# Mutating a nanobody against a PepSY domain

The starting design was a 126-residue nanobody set against a PepSY domain-containing protein from Alphaproteobacteria, with all three CDRs and part of its framework in contact.

Target sequence: MRRALPLSAALALSLALPALADVAPPADALPLSEILAQVEASGDVAYFEEVEWDDDGYWEVEYRRADGAKVELKLDPVTGETRR

Starting nanobody: QVQLVESGGGLVQAGGSLRLSCAASGNIFRIYYMGWYRQTPGSQRELVATILFNDDGSAGNTNYVDSVKGRFTISGDNAKNTVYLQMSSLKPEDTAVYYCNLLARDPGSTRFKNYWGQGTQVTVSS

Predicted structure:
């Protein structure tokens, strides 16, 4: 009776989540800093609440206005323009 | 976890100066956006100043609320994950709790989230 113990692969899979692969826009995309600057210039941003790269190929940006209203944008990574 | 450590608040006479600091610590990959906000009792939190950093870590766009333009300066040291607010020509109406905010990402996350400091009191006496 051997105690191989529960190496049920869980470990091998956890190593497949590299910390560096968490943001991967296309090579011709604008820097995220430029995209956020465009949003700040075009809106009444009080603060950004959340920013996420969507695997459908766009930035999701949430910000709050001074009046507390939440704005959600889907932004093209190459142009910084809003998409549907 | 990301932690914000604010310092530099206090009591100052009108016409005086203060420098606020906000240092972010924890597992941070990169900070793109930091800002200072203030609140008085009975009011909503007001934006004071914000700074965006370029991808090379240099300071980029800054914004100010009109009431502080020419008197307050936001700056940052991205290498230290720190943002500053230099406040000059202070007025009694600048009296408030000042909060730091930043947009940061934990390792292994695809999401940047905002974090708030606990606030530091600035009191300007006449």
């Amino acid at each position: 009776m051997r105690r191989a113990l529960p190496l049920s692969a869980a470990l091998a899979l956890s190593l497949a989540l590299p910390a560096l692969a968490d943001v991967a826009p296309p090579a011709d995309a604008l820097p995220l800093s430029e995209i956020l600057a465009q949003v700040e210039a075009s809106g009444d941003v009080a603060y950004f609440e959340e920013v996420e790269w969507d695997d459908d190929g766009y930035w999701e940006v949430e910000y709050r206005r001074a009046d507390g209203a939440k704005v959600e944008l889907k932004l093209d990574p190459v142009t910084g323009e809003t998409r549907r | 976890q990301v932690q914000l450590v604010e310092s530099g608040g206090g009591l100052v006479q009108a016409g005086g100066s203060l420098r606020l600091s906000c240092a972010a610590s924890g597992n941070i990959f990169r900070i793109y956006y930091m800002g200072w906000y203030r609140q008085t009792p009975g009011s909503q939190r007001e934006l004071v100043a914000t700074i965006l950093f370029n991808d090379d870590g240099s300071a980029g766009n800054t914004n100010y609320v009109d009431s502080v333009k020419g008197r307050f300066t936001i700056s940052g040291d991205n290498a230290k994950n720190t943002v500053y607010l230099q406040m000059s020509s202070l007025k009694p109406e600048d009296t408030a709790v000042y909060y730091c905010n930043l947009l940061a990402r934990d390792p292994g996350s695809t999401r940047f989230k905002n974090y708030w400091g606990q606030g530091t009191q600035v009191t300007v006496s006449s």

Numbering is sequential along each chain. CDR3 ran beside a target strand, making backbone hydrogen bonds to the target's Glu49 and Val51. CDR1 and CDR2 met the helix carrying the target's Leu32 to Glu40, while the nanobody's framework residues Tyr37, Leu47 and Trp116 covered the target's Ala46 and Tyr47.

All structures and binding effects here are computed predictions, and none was measured. Each step mutated the reference, meaning the best design up to that point. Mutated residues are always the nanobody's.

## Step 1: Tyr33 to Met

Tyr33 in CDR1 hydrogen-bonded to the target's Glu40 and lay against its Phe48. With Met there, the nanobody was predicted to underperform the reference. Met kept only the Phe48 contact, and the nanobody's Asp55 came off the helix. Losing these polar anchors may explain the decline.

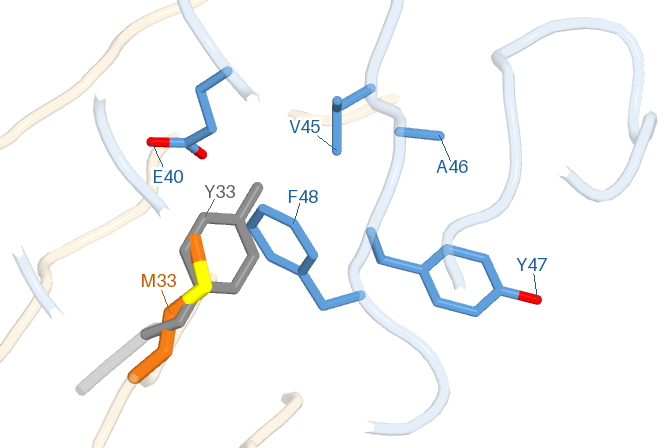
Tyr33 to Met near Glu40 and Phe48, with the old side chain gray, the new one orange and target residues blue. Each close-up shows one of several predicted models, with close polar atoms joined by dashes; the text follows the consensus of the predictions, so the two can differ.

## Step 2: Tyr33 to Arg, Asn114 to Pro

Tyr33 touched the target's Glu40 and Phe48, while Asn114 in CDR3 touched its Tyr47 and paired backbones with its Glu49. For this variant, predicted affinity declined steeply. No reliable placement emerged. Proline lacks an amide hydrogen and could have disrupted the pairing, though it was not tested alone.

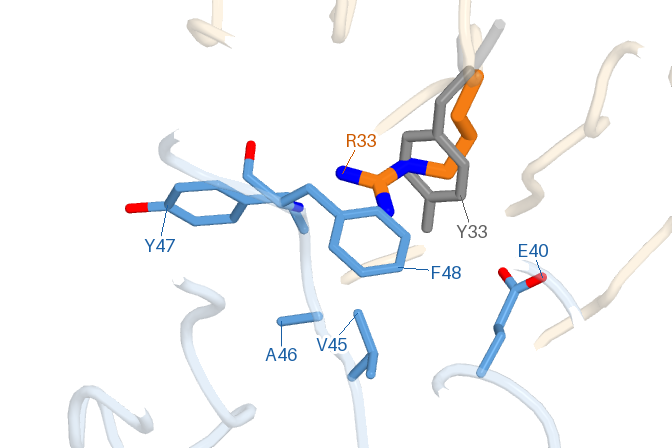
Tyr33 to Arg near the target's Glu40 and Phe48, with the variant overlaid on the earlier pose.

## Step 3: Asp55 to Met, Thr110 to Arg

Asp55 in CDR2 touched the target's Pro31 and hydrogen-bonded to its Ser33. Thr110 in CDR3 touched the target's Asp22 and hydrogen-bonded to its Glu52. In the modelled complex, the variant bound less favorably than the reference. Met55 found no lasting partner and Arg110 only grazed the surface, so either lost hydrogen bond could have mattered.

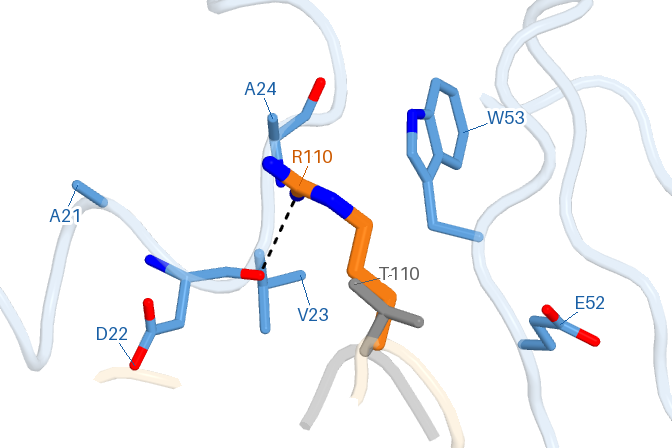
Thr110 to Arg near the target's Asp22, Glu52 and Trp53.

## Step 4: Leu52 to Ile, Ser109 to Gly

Leu52 in CDR2 rested on the target's Leu36 and Ala37, and Ser109 brushed its Asp22. Predicted binding stayed put. Ile kept both helix contacts and added the target's Ser33, while Gly109 held nothing and Asp55 lost its contacts. A hydrophobic side chain of equal size apparently served.

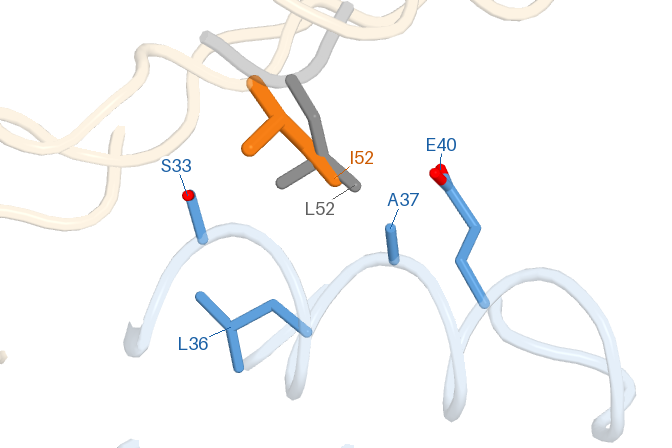
Leu52 to Ile beside the target's Ser33, Leu36 and Ala37.

## Step 5: Leu103 to Asp

Leu103 in CDR3 sat against the target's Phe48 and Val51. The Asp form was predicted to perform far worse than the reference. It could not be positioned with confidence. Burying a carboxylate against hydrophobic side chains costs it its water, which is the likely problem.

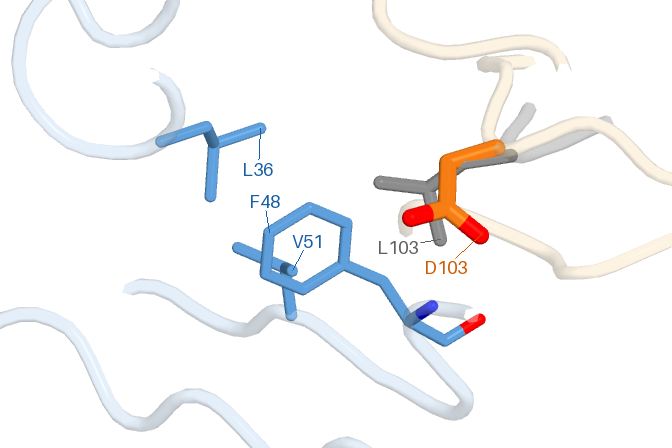
Leu103 to Asp near the target's Leu36, Phe48 and Val51, with the variant overlaid on the earlier pose.

## Step 6: Asp55 to Ile, Gly108 to Asn

Asp55 engaged the target's Pro31 and Ser33, whereas Gly108 skimmed its Asp22. With both mutations included, the nanobody was expected to trail the reference. Ile55 made no persistent contact, and Asn108 only brushed the target's Ala19 and Leu20. Ile's inability to hydrogen-bond through its side chain may have contributed.

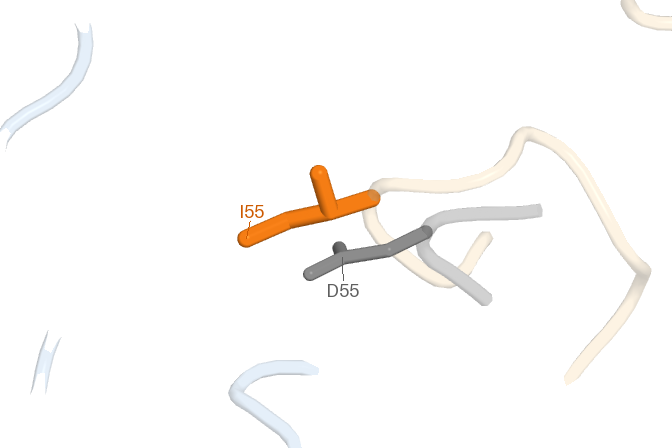
Asp55 to Ile, with the old nanobody overlaid on the new pose and no target residue close enough to draw.

## Step 7: Leu103 to Ala, Phe112 to Trp

Leu103 touched the target's Phe48 and Val51. Phe112 in CDR3 touched its Leu32, Val51 and Trp59 and paired backbones with Val51. Computed affinity fell sharply. The model gave no trustworthy pose. Ala may have left a cavity, Trp may have crowded the site, or both.

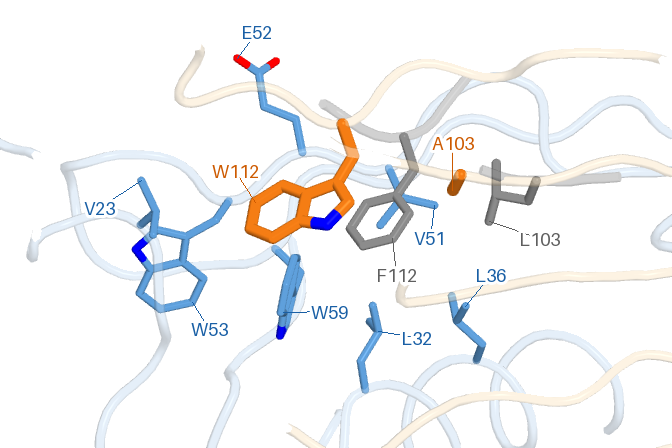
Phe112 to Trp and Leu103 to Ala near the target's Leu32, Val51 and Trp59.

## Step 8: Tyr33 to Arg, Asn114 to Ser

Tyr33 contacted the target's Glu40 and Phe48, and Asn114 its Tyr47 and Glu49. In the model, this variant bound about as favorably as the reference. Arg33 formed a salt bridge with Glu40 and hydrogen-bonded to the target's Ala46 backbone, but the nanobody's Thr50 and Asn63 lost their bonds to Glu40. Ser114 preserved the backbone pairing, which points to proline as the trouble in step 2.

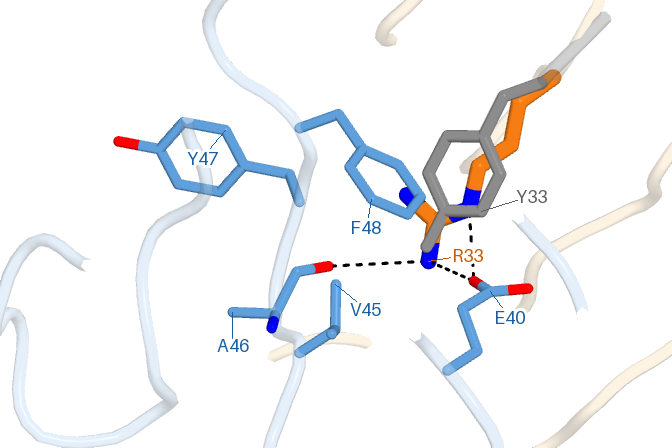
Tyr33 to Arg beside the target's Glu40, Ala46 and Phe48.

## Step 9: Leu52 to Lys

Leu52 covered the target's Leu36 and Ala37. With Lys, predicted binding went down. Lys gained a salt bridge to the target's Glu40 but abandoned both hydrophobic contacts, and the nanobody's Asp55 and Asn63 lost hydrogen bonds. An exposed charge pair probably could not repay all that.

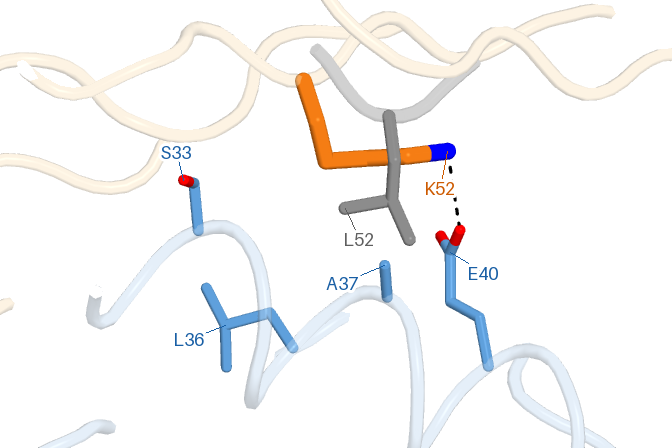
Leu52 to Lys near the target's Leu36, Ala37 and Glu40.

## Step 10: Thr110 to His, Arg111 to Lys

Thr110 met the target's Asp22 and Glu52, while Arg111 lay along its Glu50 and Glu52, salt-bridging to Glu50. This form was predicted to perform better and became the reference. His110 hydrogen-bonded to the Asp22 backbone, and Lys111 kept the salt bridge. Neither mutation can be credited separately.

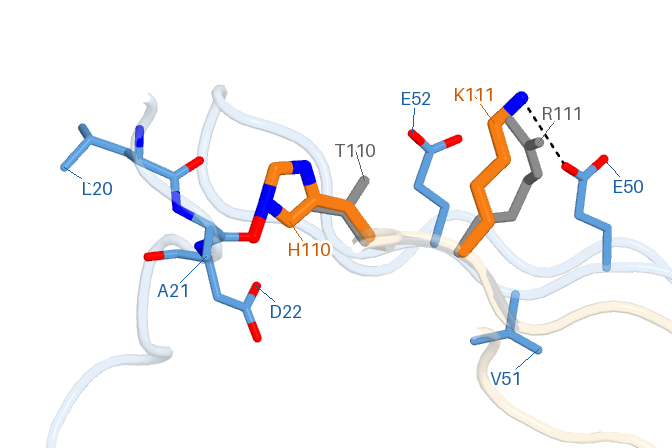
Thr110 to His and Arg111 to Lys near the target's Asp22, Glu50 and Glu52.

## Step 11: Phe112 to Ile

Phe112 touched the target's Leu32, Val51 and Trp59. With Ile, the nanobody was predicted to outbind the reference, and the mutation was carried forward. Ile kept only the packing and backbone bond with Val51, so contacts alone do not explain the gain. Beta-branched residues favor strand conformations, which may have helped the pairing.

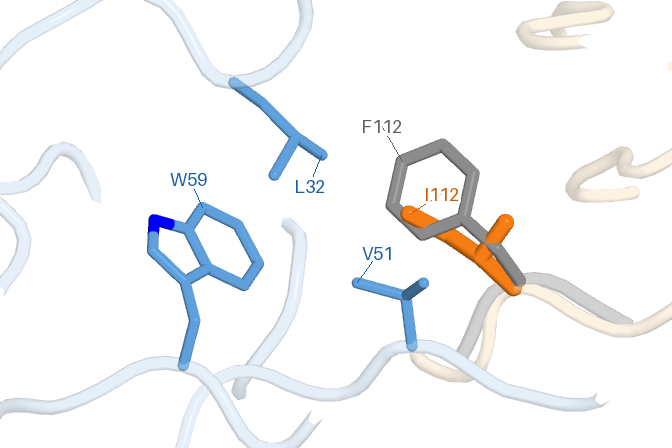
Phe112 to Ile beside the target's Leu32, Val51 and Trp59.

## Step 12: Tyr33 to Leu, Asp55 to Thr

Tyr33 hydrogen-bonded to the target's Glu40 and touched its Phe48, while Asp55 touched its Pro31 and was hydrogen-bonded to its Ser33. Predicted affinity declined. Leu33 retained only Phe48, and Thr55 merely grazed Pro31. Giving up polar contacts at both sites plausibly caused the drop.

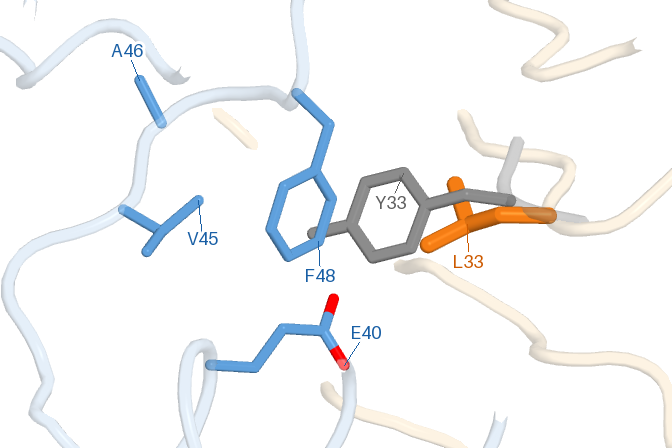
Tyr33 to Leu near the target's Glu40 and Phe48.

## Step 13: Tyr33 to Arg, Ala104 to Leu

Tyr33 contacted the target's Glu40 and Phe48, and Ala104 in CDR3 had no regular partner. The modelled variant bound more favorably and became the reference. Arg33 salt-bridged to Glu40, reached the target's Ala46 backbone and kept Phe48, while the nanobody's Thr50 and Asn63 again released Glu40. Leu104 stayed off the target. Arg suits this acidic and aromatic patch, but step 8 showed no gain, so Leu104 or the altered CDR3 may have contributed.

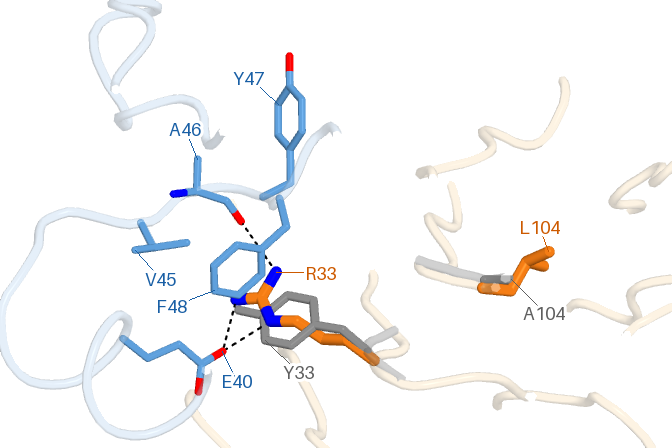
Tyr33 to Arg and Ala104 to Leu, with the target's Glu40, Ala46 and Phe48.

## Step 14: His110 to Thr, Ile112 to Phe

His110 by now only skimmed the target's Val23 and Val51 to Trp53, while Ile112 held its Val51. With these two reversions, predicted binding went down a long way. Thr110 remained peripheral and Phe112 regained the target's Leu32 and Trp59, so the contacts offer no clear explanation.

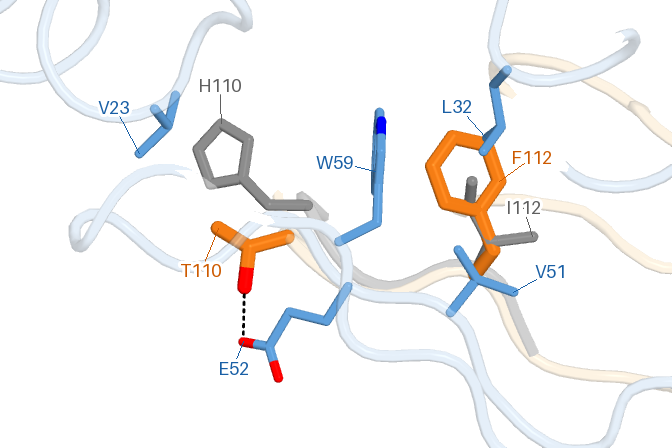
Ile112 to Phe and His110 to Thr near the target's Leu32, Val51, Glu52 and Trp59.

## Step 15: Ile112 to Phe

Ile112 lay against the target's Val51 and paired with its backbone. The Phe form was predicted to perform far worse than the reference, so this mutation alone could account for step 14. The ring again reached the target's Leu32 and Trp59, while the nanobody's Asp55 lost a hydrogen bond to the target's Ser33. The extra bulk may have come with a poorer overall fit.

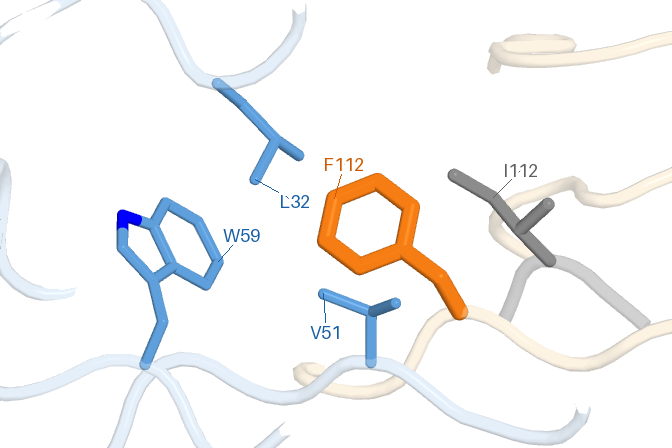
Ile112 to Phe beside the target's Leu32, Val51 and Trp59.

## Step 16: His110 to Leu, Lys111 to Arg

His110 touched the target only lightly, and Lys111 lay along its Glu50 and Glu52, salt-bridging to Glu50. With both mutations, the nanobody was expected to track the reference closely. Leu110 brushed the target's Ala21, and Arg111 bridged to both glutamates. Either positive side chain seemed adequate.

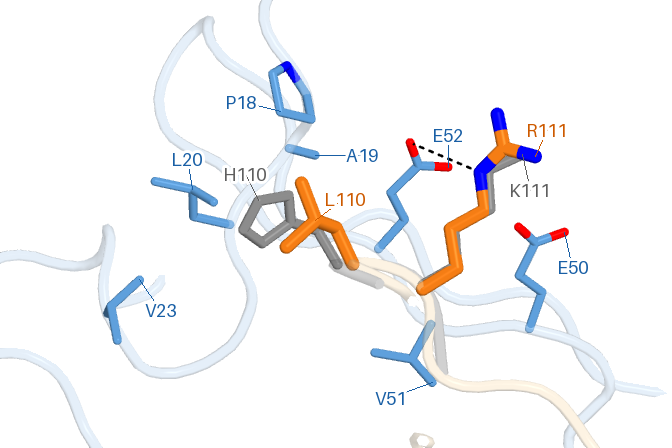
His110 to Leu and Lys111 to Arg near the target's Val23, Glu50 and Glu52.

## Step 17: Leu52 to Val, His110 to Phe

Leu52 rested on the target's Leu36 and Ala37, while His110 sat at the edge of the interface. Computed affinity dropped steeply. Val52 lost both contacts and only grazed the target's Glu40, and Phe110 settled against its Asp22. Val was probably too short, although Phe110 may share the blame.

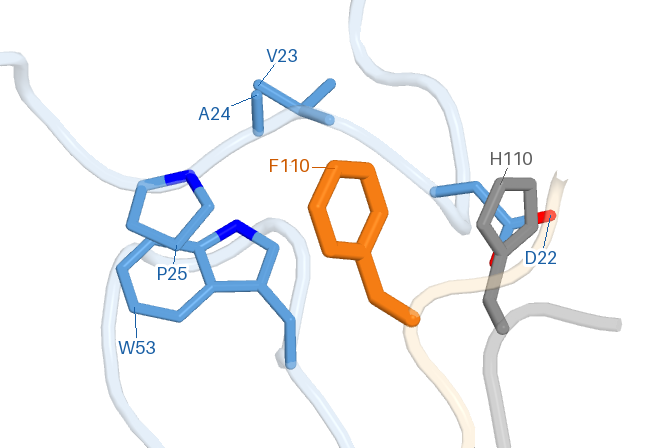
His110 to Phe near the target's Asp22, Val23 and Trp53.

## Step 18: Arg33 to Ile, His110 to Met

Arg33 engaged the target's Glu40, Ala46 and Phe48, and His110 made only glancing contacts. The modelled variant bound about as favorably as the reference, which was retained. Ile33 kept just Phe48, while Met110 met the target's Val23 and the nanobody's Leu52 added its Ser33. The new packing may have offset the lost salt bridge, which was evidently dispensable here.

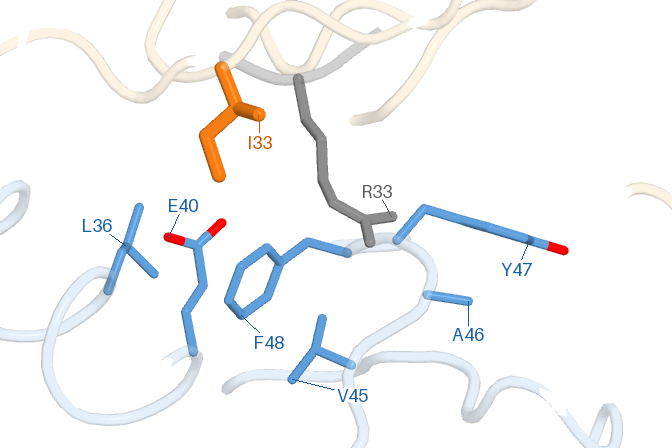
Arg33 to Ile near the target's Glu40, Ala46 and Phe48.

## The final design and what the target wants

The best design came from step 13 and carried Tyr33 to Arg, Ala104 to Leu, Thr110 to His, Arg111 to Lys and Phe112 to Ile. It was predicted to bind far better than the start, with a confidently modelled interface.

Final nanobody: QVQLVESGGGLVQAGGSLRLSCAASGNIFRIYRMGWYRQTPGSQRELVATILFNDDGSAGNTNYVDSVKGRFTISGDNAKNTVYLQMSSLKPEDTAVYYCNLLLRDPGSHKIKNYWGQGTQVTVSS

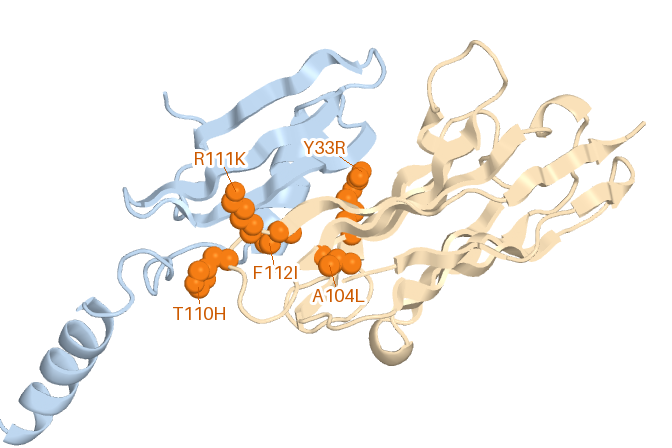
The final complex, with the target pale blue, the nanobody pale orange and the side chains that differ from the start as orange spheres.

The predictions favor a CDR3 that pairs backbones with the target's Glu49 and Val51, using Ile at nanobody position 112 and Asn or Ser at 114. They favor hydrophobic cover from Leu103 over the target's Phe48 and from Leu or Ile at 52 over its Leu36 and Ala37. The framework contacts with the target's Ala46 and Tyr47 persisted but were never tested by mutation.

Around that core, they favor Lys or Arg at 111 for the target's Glu50 and Asp at 55 for its Ser33, although Asp55 was only replaced alongside other mutations. Position 33 always touched the target's Phe48 when a pose was found, and Arg there also served its Glu40. Position 110 accepted His, Leu or Met.

The predictions argue most clearly against Asp at 103, Lys at 52 and Phe at 112. Paired mutations also cast suspicion on Pro at 114, Trp at 112 and shorter side chains at 52 or 103.